Shaping a nanobody against a NifX-family protein

The target was a predicted Fe-Mo cluster-binding protein of the NifX family, from Eubacteriales. The site lay along a helical stretch at the end of the sequence shown, which may be a single domain, and took in neighbouring strand and loop residues.

Target sequence: MANDIYRVAVASSDGIVVNSHFGRAGKFYIYQISEEEELKLIEERKVVPVCEGGNHNDEKLNENLNRLKDCDFILASRIGDGAAFAASKKGIEGFEIPGIIEESILQLLKYIKLKKLFE

Starting nanobody: EVQLVESGGGLVQAGGSLRLSCAASGFTFSSAIMDWYRQAPGKQRVVVASIPFNGVTFYSNSVKGRFTISRDNAKNTVYLQMNSLKPEDTAVYYCAAEVINLEEFGTETYWGQGTQVTVSS

A model of the two together, with the target as the first chain:
């Protein structure tokens, strides 16, 4: 059987924990992950926060999502409903799984496998 | 110590309904994937429904449209509402929890003792 590989954008300020709100994140850690639970950090991708100063900017939201269009998933501590919907229109599924990045990725992988089991 | 305790099984006539409950303790419930499995006499244990941490629900084809899985994270409880029951639904139903184990960089699956559901013709 083929093992699928995915790209995950992780909203993190320190590269250790999923601790950033999607709209306030200035940086995403891009991981390549496999169903065999292999994780590889590909790059740190800097962005301008969408919600700088408490204001939302739909144009910046779209720009940040376009910069993440190579990713299948977003992991953040929080993702607003509007942002999650906009991501889904671009084929990017957002998840609110705060915690140690490796733990959050393991939870995401279990979800991916579960989804495939029931397809 | 992880514990999963099922309840709500019993004897019911075809077309009837039952609601199973599974009370959980000993792990972080809100982050776990909760499953219902069943094992009919002489058959392998098979998954019938799942609900991960994000609340999205999954069902096997044999129960889709008739069974509803739900969870209450405040009560550490997962439920299976079984409607339009058929004799073929007769089985022992097991609650399972899939829990992250960082030491092995993977997950562990824990099982309840099971609750019998018998659907008469």
């Amino acid at each position: 059987m083929a093992n699928d590989i995915y790209r995950v954008a992780v909203a993190s300020s320190d590269g250790i924990v999923v601790n950033s709100h999607f709209g306030r994140a200035g940086k995403f850690y891009i991981y390549q992950i496999s169903e065999e639970e292999e994780l590889k950090l590909i790059e740190e991708r800097k962005v301008v926060p969408v919600c700088e100063g408490g204001n939302h900017n739909d144009e910046k939201l779209n720009e940040n999502l376009n910069r993440l269009k190579d990713c299948d998933f977003i992991l953040a501590s929080r993702i607003g409903d509007g942002a999650a919907f906009a991501a889904s229109k671009k084929g990017i599924e957002g998840f609110e799984i705060p915690g140690i990045i490796e733990e959050s990725i393991l939870q995401l992988l279990k979800y991916i496998k579960l989804k495939k089991l029931f397809e | 110590e992880v514990q999963l305790v099922e309840s709500g099984g019993g004897l019911v006539q075809a077309g009837g309904s039952l609601r199973l409950s599974c009370a959980a303790s000993g792990f972080t419930f809100s982050s776990a994937i909760m499953d219902w499995y069943r094992q009919a006499p002489g058959k392998q244990r098979v998954v019938v429904a799942s609900i991960p941490f994000n609340g999205v629900t999954f069902y096997s084809n044999s129960v889709k449209g008739r069974f509803t899985i739900s969870r209450d994270n405040a009560k550490n409880t997962v439920y299976l509402q079984m409607n339009s029951l058929k004799p073929e639904d007769t089985a022992v139903y097991y609650c399972a929890a899939e829990v992250i184990n960082l030491e092995e960089f993977g997950t562990e699956t824990y099982w309840g003792q099971g609750t019998q559901v018998t659907v008469s013709s």

All structures and binding effects described here were computed, not measured in a laboratory. Residues are numbered sequentially along each chain, without an antibody numbering scheme.

At the start, the binder's CDR2 loop lay over target Tyr111, Leu114 and Phe118, CDR1 met target Gln107 and Lys110, and CDR3 reached toward target Glu102 and Leu39. Each variant was built on the best design so far.

Under p.Phe58Trp and p.Phe105Arg, predicted binding to the target was far worse than at the start. Binder Phe58 had rested on target Tyr111, Leu114, Lys115 and Phe118, and binder Phe105 on target Leu39, Glu102 and Leu106. The variant could not be placed reliably and was dropped. A larger ring may have crowded the first patch, or a charge may have suited the leucines of the second poorly.

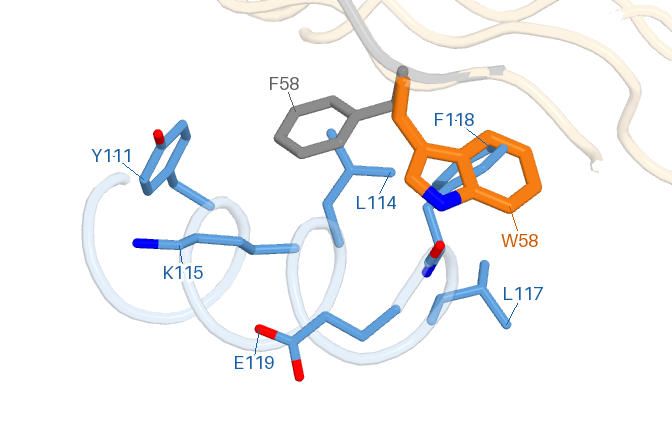
The p.Phe58Trp change laid onto the earlier pose, with the old side chain gray, the new one orange, and target residues including Tyr111, Leu114 and Phe118 blue. Each close-up shows one of several predicted models, with close polar atoms joined by dashes; a bond that most other predictions lack is treated as absent in the text.

Against the target, the variant with p.Ser31Thr and p.Gly106Ser was predicted to perform better than the starting design. In CDR1, a backbone hydrogen bond to target Gln107 gave way to packing on that residue, plausibly helped by threonine's extra methyl group. Binder position 106 only grazed target Glu37 and Leu106 before and after, but nearby Leu102 and Phe105 gained contacts with target Glu102 and Glu37, respectively. Both changes were kept.

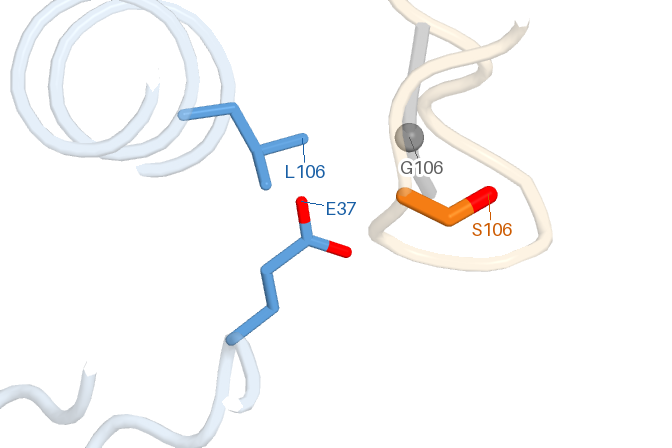
The p.Gly106Ser change beside target Glu37 and Leu106.

With p.Phe53His and p.Tyr59Ala, the nanobody was predicted to be a poorer binder than the best design so far. In CDR2, Phe53 had touched target Ile97, Gln107 and Tyr111, whereas the smaller, more polar histidine reached only Gln107. Binder position 59 hardly met target Phe118 in either form. Lost hydrophobic packing was a plausible cause, though the tyrosine may have mattered within the nanobody itself. Neither change was retained.

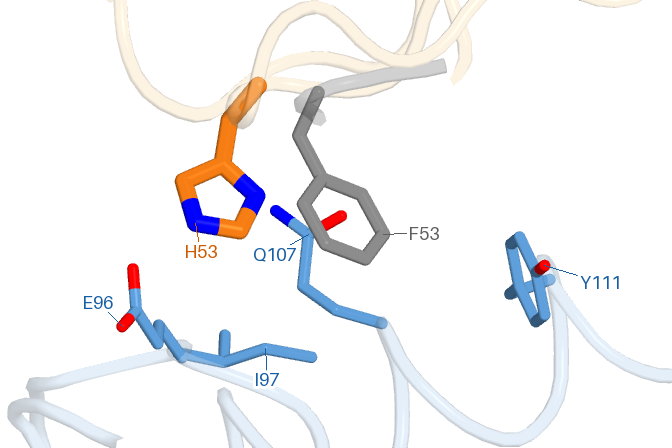
The p.Phe53His change near target Ile97, Gln107 and Tyr111.

The modelled effect of p.Ser50Phe and p.Ser106Trp on target engagement was a large reduction. Binder Ser50 had sat against target Leu114 and Phe118, with binder Ser106 at the fringe of the interface. No dependable pose emerged, so crowding by one or both large rings was only an inference. Both serines stayed.

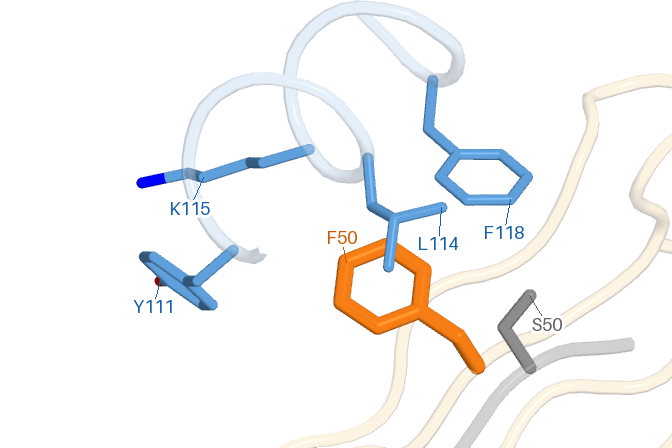
The p.Ser50Phe change among target Tyr111, Leu114, Lys115 and Phe118.

Under p.Ile33Pro and p.Leu102Val, predicted binding was better. Proline in CDR1 preserved the contact with target Lys110, while the shorter valine in CDR3 held target Glu103 and released Glu102. The gains appeared elsewhere: binder Phe105 added target Ile105 and Leu109, and binder Thr107 formed a backbone hydrogen bond to target Glu37. CDR3 may have settled more closely against the helix. The pair was carried forward.

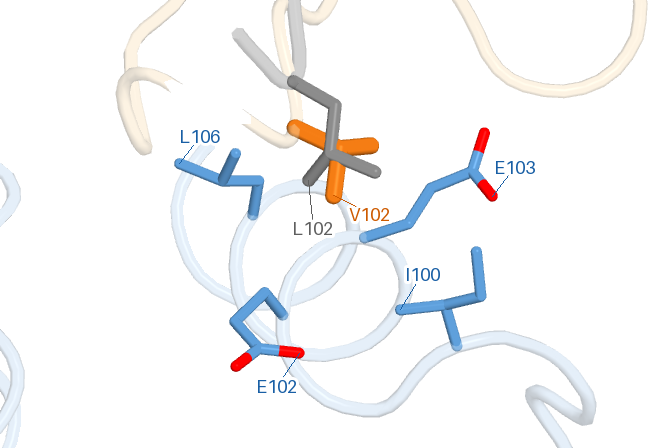
The p.Leu102Val change beside target Ile100, Glu102, Glu103 and Leu106.

Against the target, the p.Phe53Thr variant was computed to perform far worse than the best design so far. Threonine still touched target Gln107 and even hydrogen-bonded to it, but lost target Ile97. Binder Thr31 also came away from target Gln107, and binder Thr107 traded target Lys110 for Leu106. Because this change came alone, it suggested that a new hydrogen bond could not replace the ring's reach and nonpolar surface. Phe53 stayed.

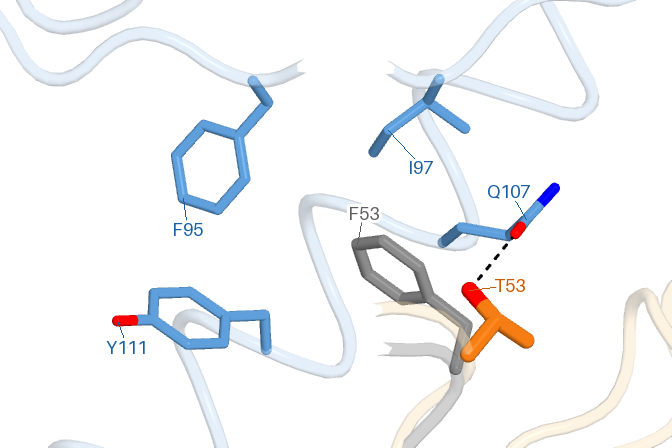
The p.Phe53Thr change with target Phe95, Ile97, Gln107 and Tyr111.

Placing p.Ser50Val and p.Ile100Trp in the nanobody gave what was expected to be a far poorer binder. Ser50 had adjoined target Leu114 and Phe118, and the binder's Ile100, in CDR3, had lain along target Glu103, Leu106 and Gln107. Both replacements added bulk where the surfaces already met, but without a trustworthy pose neither could be singled out. Both were discarded.

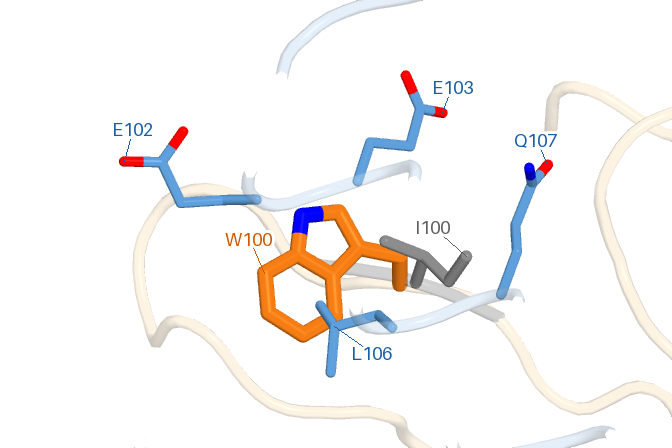
The p.Ile100Trp change laid onto the earlier pose, near target Glu102, Glu103, Leu106 and Gln107.

The effect of p.Phe105Leu was to reduce predicted target engagement. The CDR3 phenylalanine had bridged target Glu37, Glu38 and Leu39 on a strand and Glu102, Ile105, Leu106 and Leu109 on the helix. Leucine held only Glu102, and binder Ile100 lost target Gln107. Hydrophobicity alone seemed insufficient for a spot that a broad, flat ring could span, and Phe105 remained.

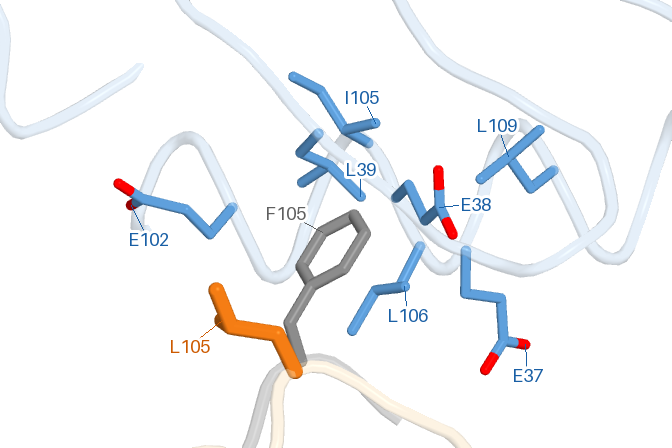
The p.Phe105Leu change among target residues including Leu39, Glu102, Ile105, Leu106 and Leu109.

Under p.Val56Ile, computed binding to the target was better. Valine in CDR2 had touched target Tyr111, and isoleucine, one carbon larger, also reached target Phe95, probably extending the hydrophobic packing. Elsewhere, binder Asp35 gained a salt bridge to target Lys110, binder Pro52 met the same lysine, and binder Pro33 met target Gln107, although the binder's Thr31, Ser50 and Asn54 gave up contacts. This became the best design so far.

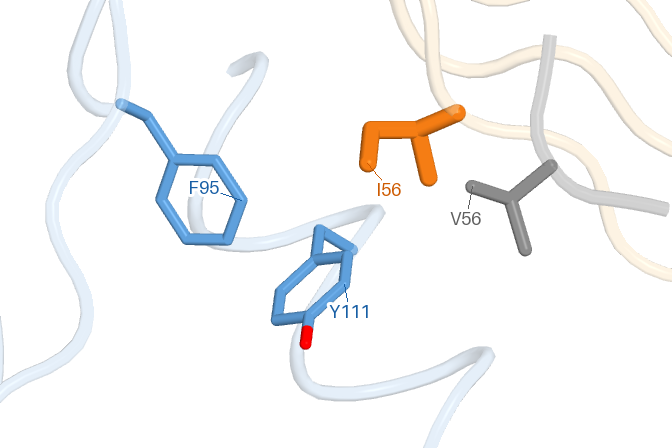
The p.Val56Ile change beside target Phe95 and Tyr111.

Against the target, the variant with p.Phe53Val and p.Phe105Lys was predicted to perform far worse. It removed both the ring that now lay on target Phe95, Ile97, Gln107 and Tyr111 and the ring that bridged strand and helix. No convincing complex formed in the model. Valine was perhaps too short and lysine too polar for these surfaces, and the variant was set aside.

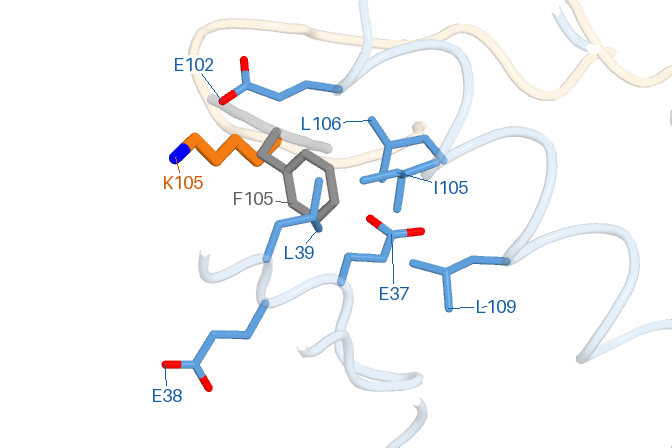
The p.Phe105Lys change near target residues including Glu37, Leu39, Glu102 and Leu109.

With p.Glu98Val and p.Ile100Asn in CDR3, the nanobody was modelled as a far poorer binder. Glu98 had formed a salt bridge with target Lys110, and binder Ile100 had covered target Glu103 and Leu106. The variant adopted a different pose, with Val98 against target Asp70 and Asn100 hydrogen-bonded to target Glu43. Losing a charge pair and a hydrophobic contact together may have undermined the original arrangement. Neither change was kept.

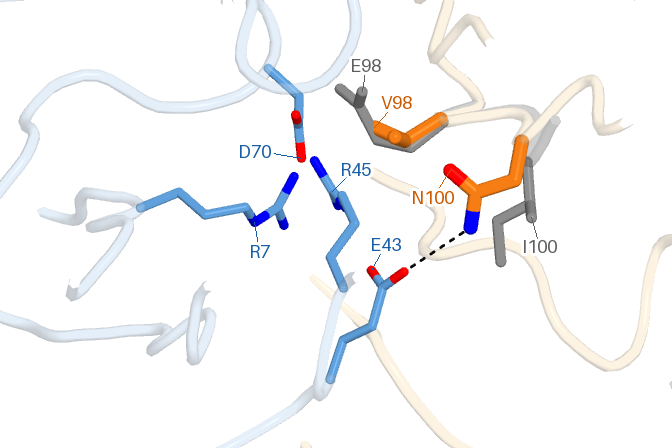
The p.Ile100Asn and p.Glu98Val changes, with the old binder laid onto the new pose, near target Arg7, Glu43, Arg45 and Asp70.

After p.Phe58Leu and p.Thr107Ser, predicted target engagement was comparable to that of the best design so far. Leucine retained target Tyr111, Leu114 and Phe118 while losing Lys115, and serine kept the hydrogen bond to target Glu37 while losing Leu106. Other contacts shifted in both directions. The smaller side chains apparently preserved the essential chemistry, but were not carried forward.

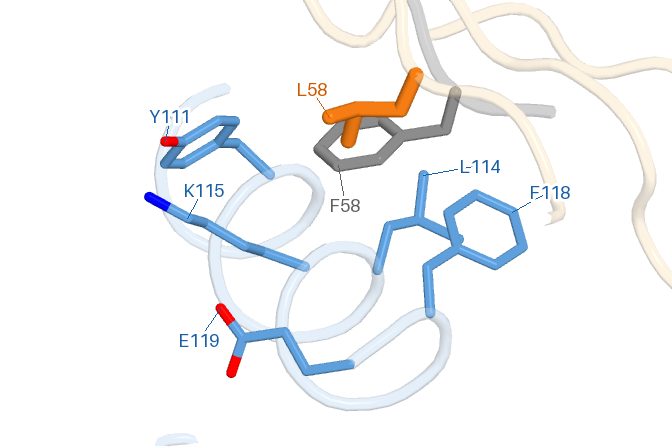
The p.Phe58Leu change beside target Tyr111, Leu114, Lys115 and Phe118.

Under p.Thr31Ser and p.Thr107Ser, modelled binding was essentially unaffected. Binder Ser31 packed against target Glu103, which the threonine had only brushed. Binder Ser107 lost the hydrogen bond to target Glu37 and the contact with target Leu106. These effects may have been minor or may have cancelled, and both threonines stayed.

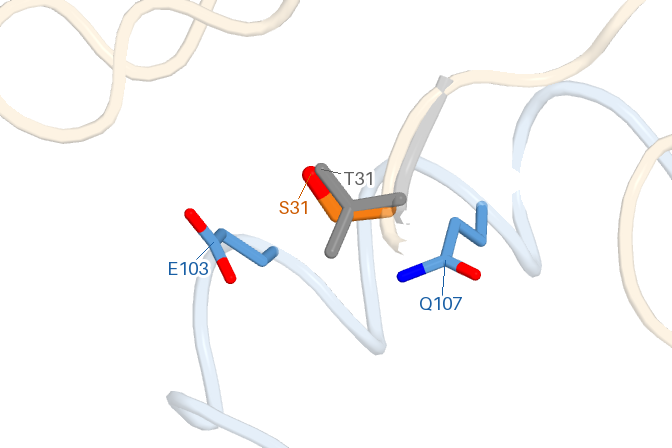
The p.Thr31Ser change near target Glu103 and Gln107.

Against the target, the variant with p.Thr31Ser and p.Ile56Lys was expected to perform far worse. Ser31 now touched target Gln107, while lysine held target Tyr111 but lost Phe95. The other contacts that had arrived with Ile56 also vanished, including the salt bridge from binder Asp35 to target Lys110. Since Ser31 had been tolerated in the previous pair, a charge on this aromatic patch seemed the likelier cause, though it was not tested alone. The variant was dropped.

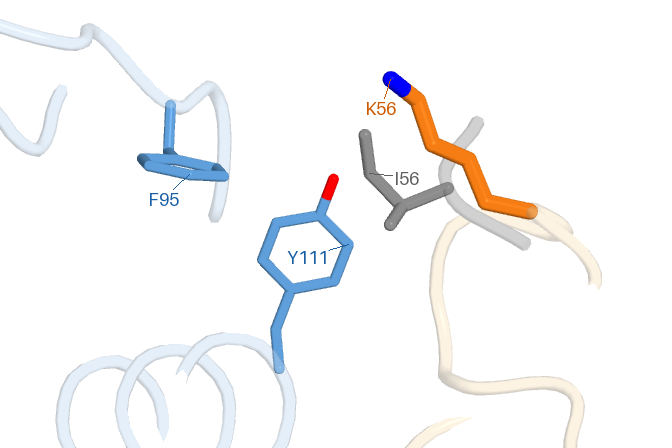
The p.Ile56Lys change beside target Phe95 and Tyr111.

With p.Ser50Asn and p.Phe53Val in CDR2, the prediction was for a far poorer binder. One change enlarged the residue facing target Leu114, and the other shrank the one covering target Phe95, Ile97, Gln107 and Tyr111. The pose was too uncertain for contacts to explain the result, and neither change was adopted.

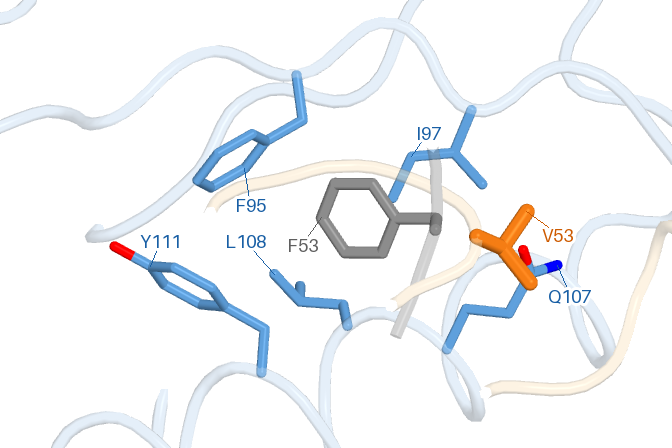
The p.Phe53Val change laid onto the earlier pose, near target Phe95, Ile97, Gln107, Leu108 and Tyr111.

The computed effect of p.Glu98Leu and p.Val102Leu was reduced target engagement. Leu98 still lay against target Lys110 but could not form a salt bridge. Leu102 touched target Ile100 and Glu102 as well as Glu103, yet binder Phe105 lost target Glu38, Ile105 and Leu109. This echoed the earlier gain alongside valine, hinting that the longer side chain held the ring away, though the missing charge could equally have been responsible. Both changes were rejected.

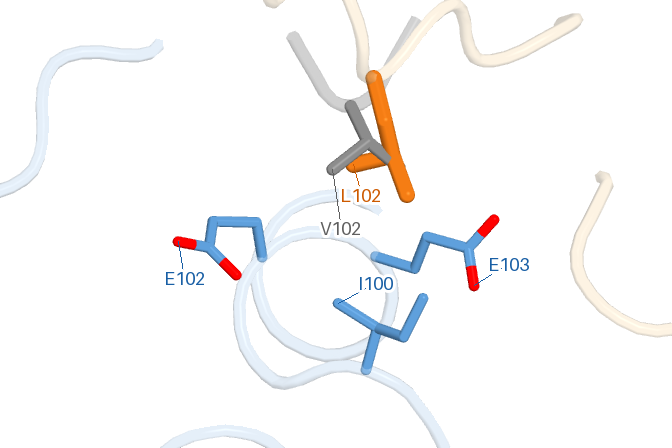
The p.Val102Leu change beside target Ile100, Glu102 and Glu103.

The best design overall carried p.Ser31Thr, p.Ile33Pro, p.Val56Ile, p.Leu102Val and p.Gly106Ser. It was predicted to bind far better than the start, with a confidently modelled interface.

Final nanobody: EVQLVESGGGLVQAGGSLRLSCAASGFTFSTAPMDWYRQAPGKQRVVVASIPFNGITFYSNSVKGRFTISRDNAKNTVYLQMNSLKPEDTAVYYCAAEVINVEEFSTETYWGQGTQVTVSS

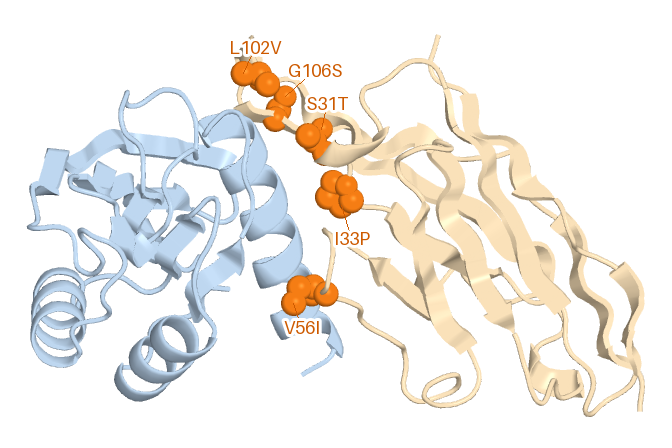
The whole final complex, with the target pale blue, the binder pale orange and the side chains that differ from the start as orange spheres.

For this target, the predictions favored a binder with two aromatic anchors: Phe53 on target Phe95, Ile97 and Tyr111, and Phe105 between the target's strand and helix. Isoleucine did better than valine at binder position 56, while position 58 seemed to accept either phenylalanine or leucine. The favored design also set acidic Asp35 and Glu98 against target Lys110, hydrophobic Ile100 along the helix, and compact residues at positions 33, 50 and 102, although these preferences rested on contacts and paired changes. Serine or threonine appeared acceptable at binder positions 31 and 107.

The predictions argued most directly against shrinking either anchor. Paired changes also cautioned against extra bulk at binder positions 50 and 100, positive charge at 56 or 105, and removing the acid at 98.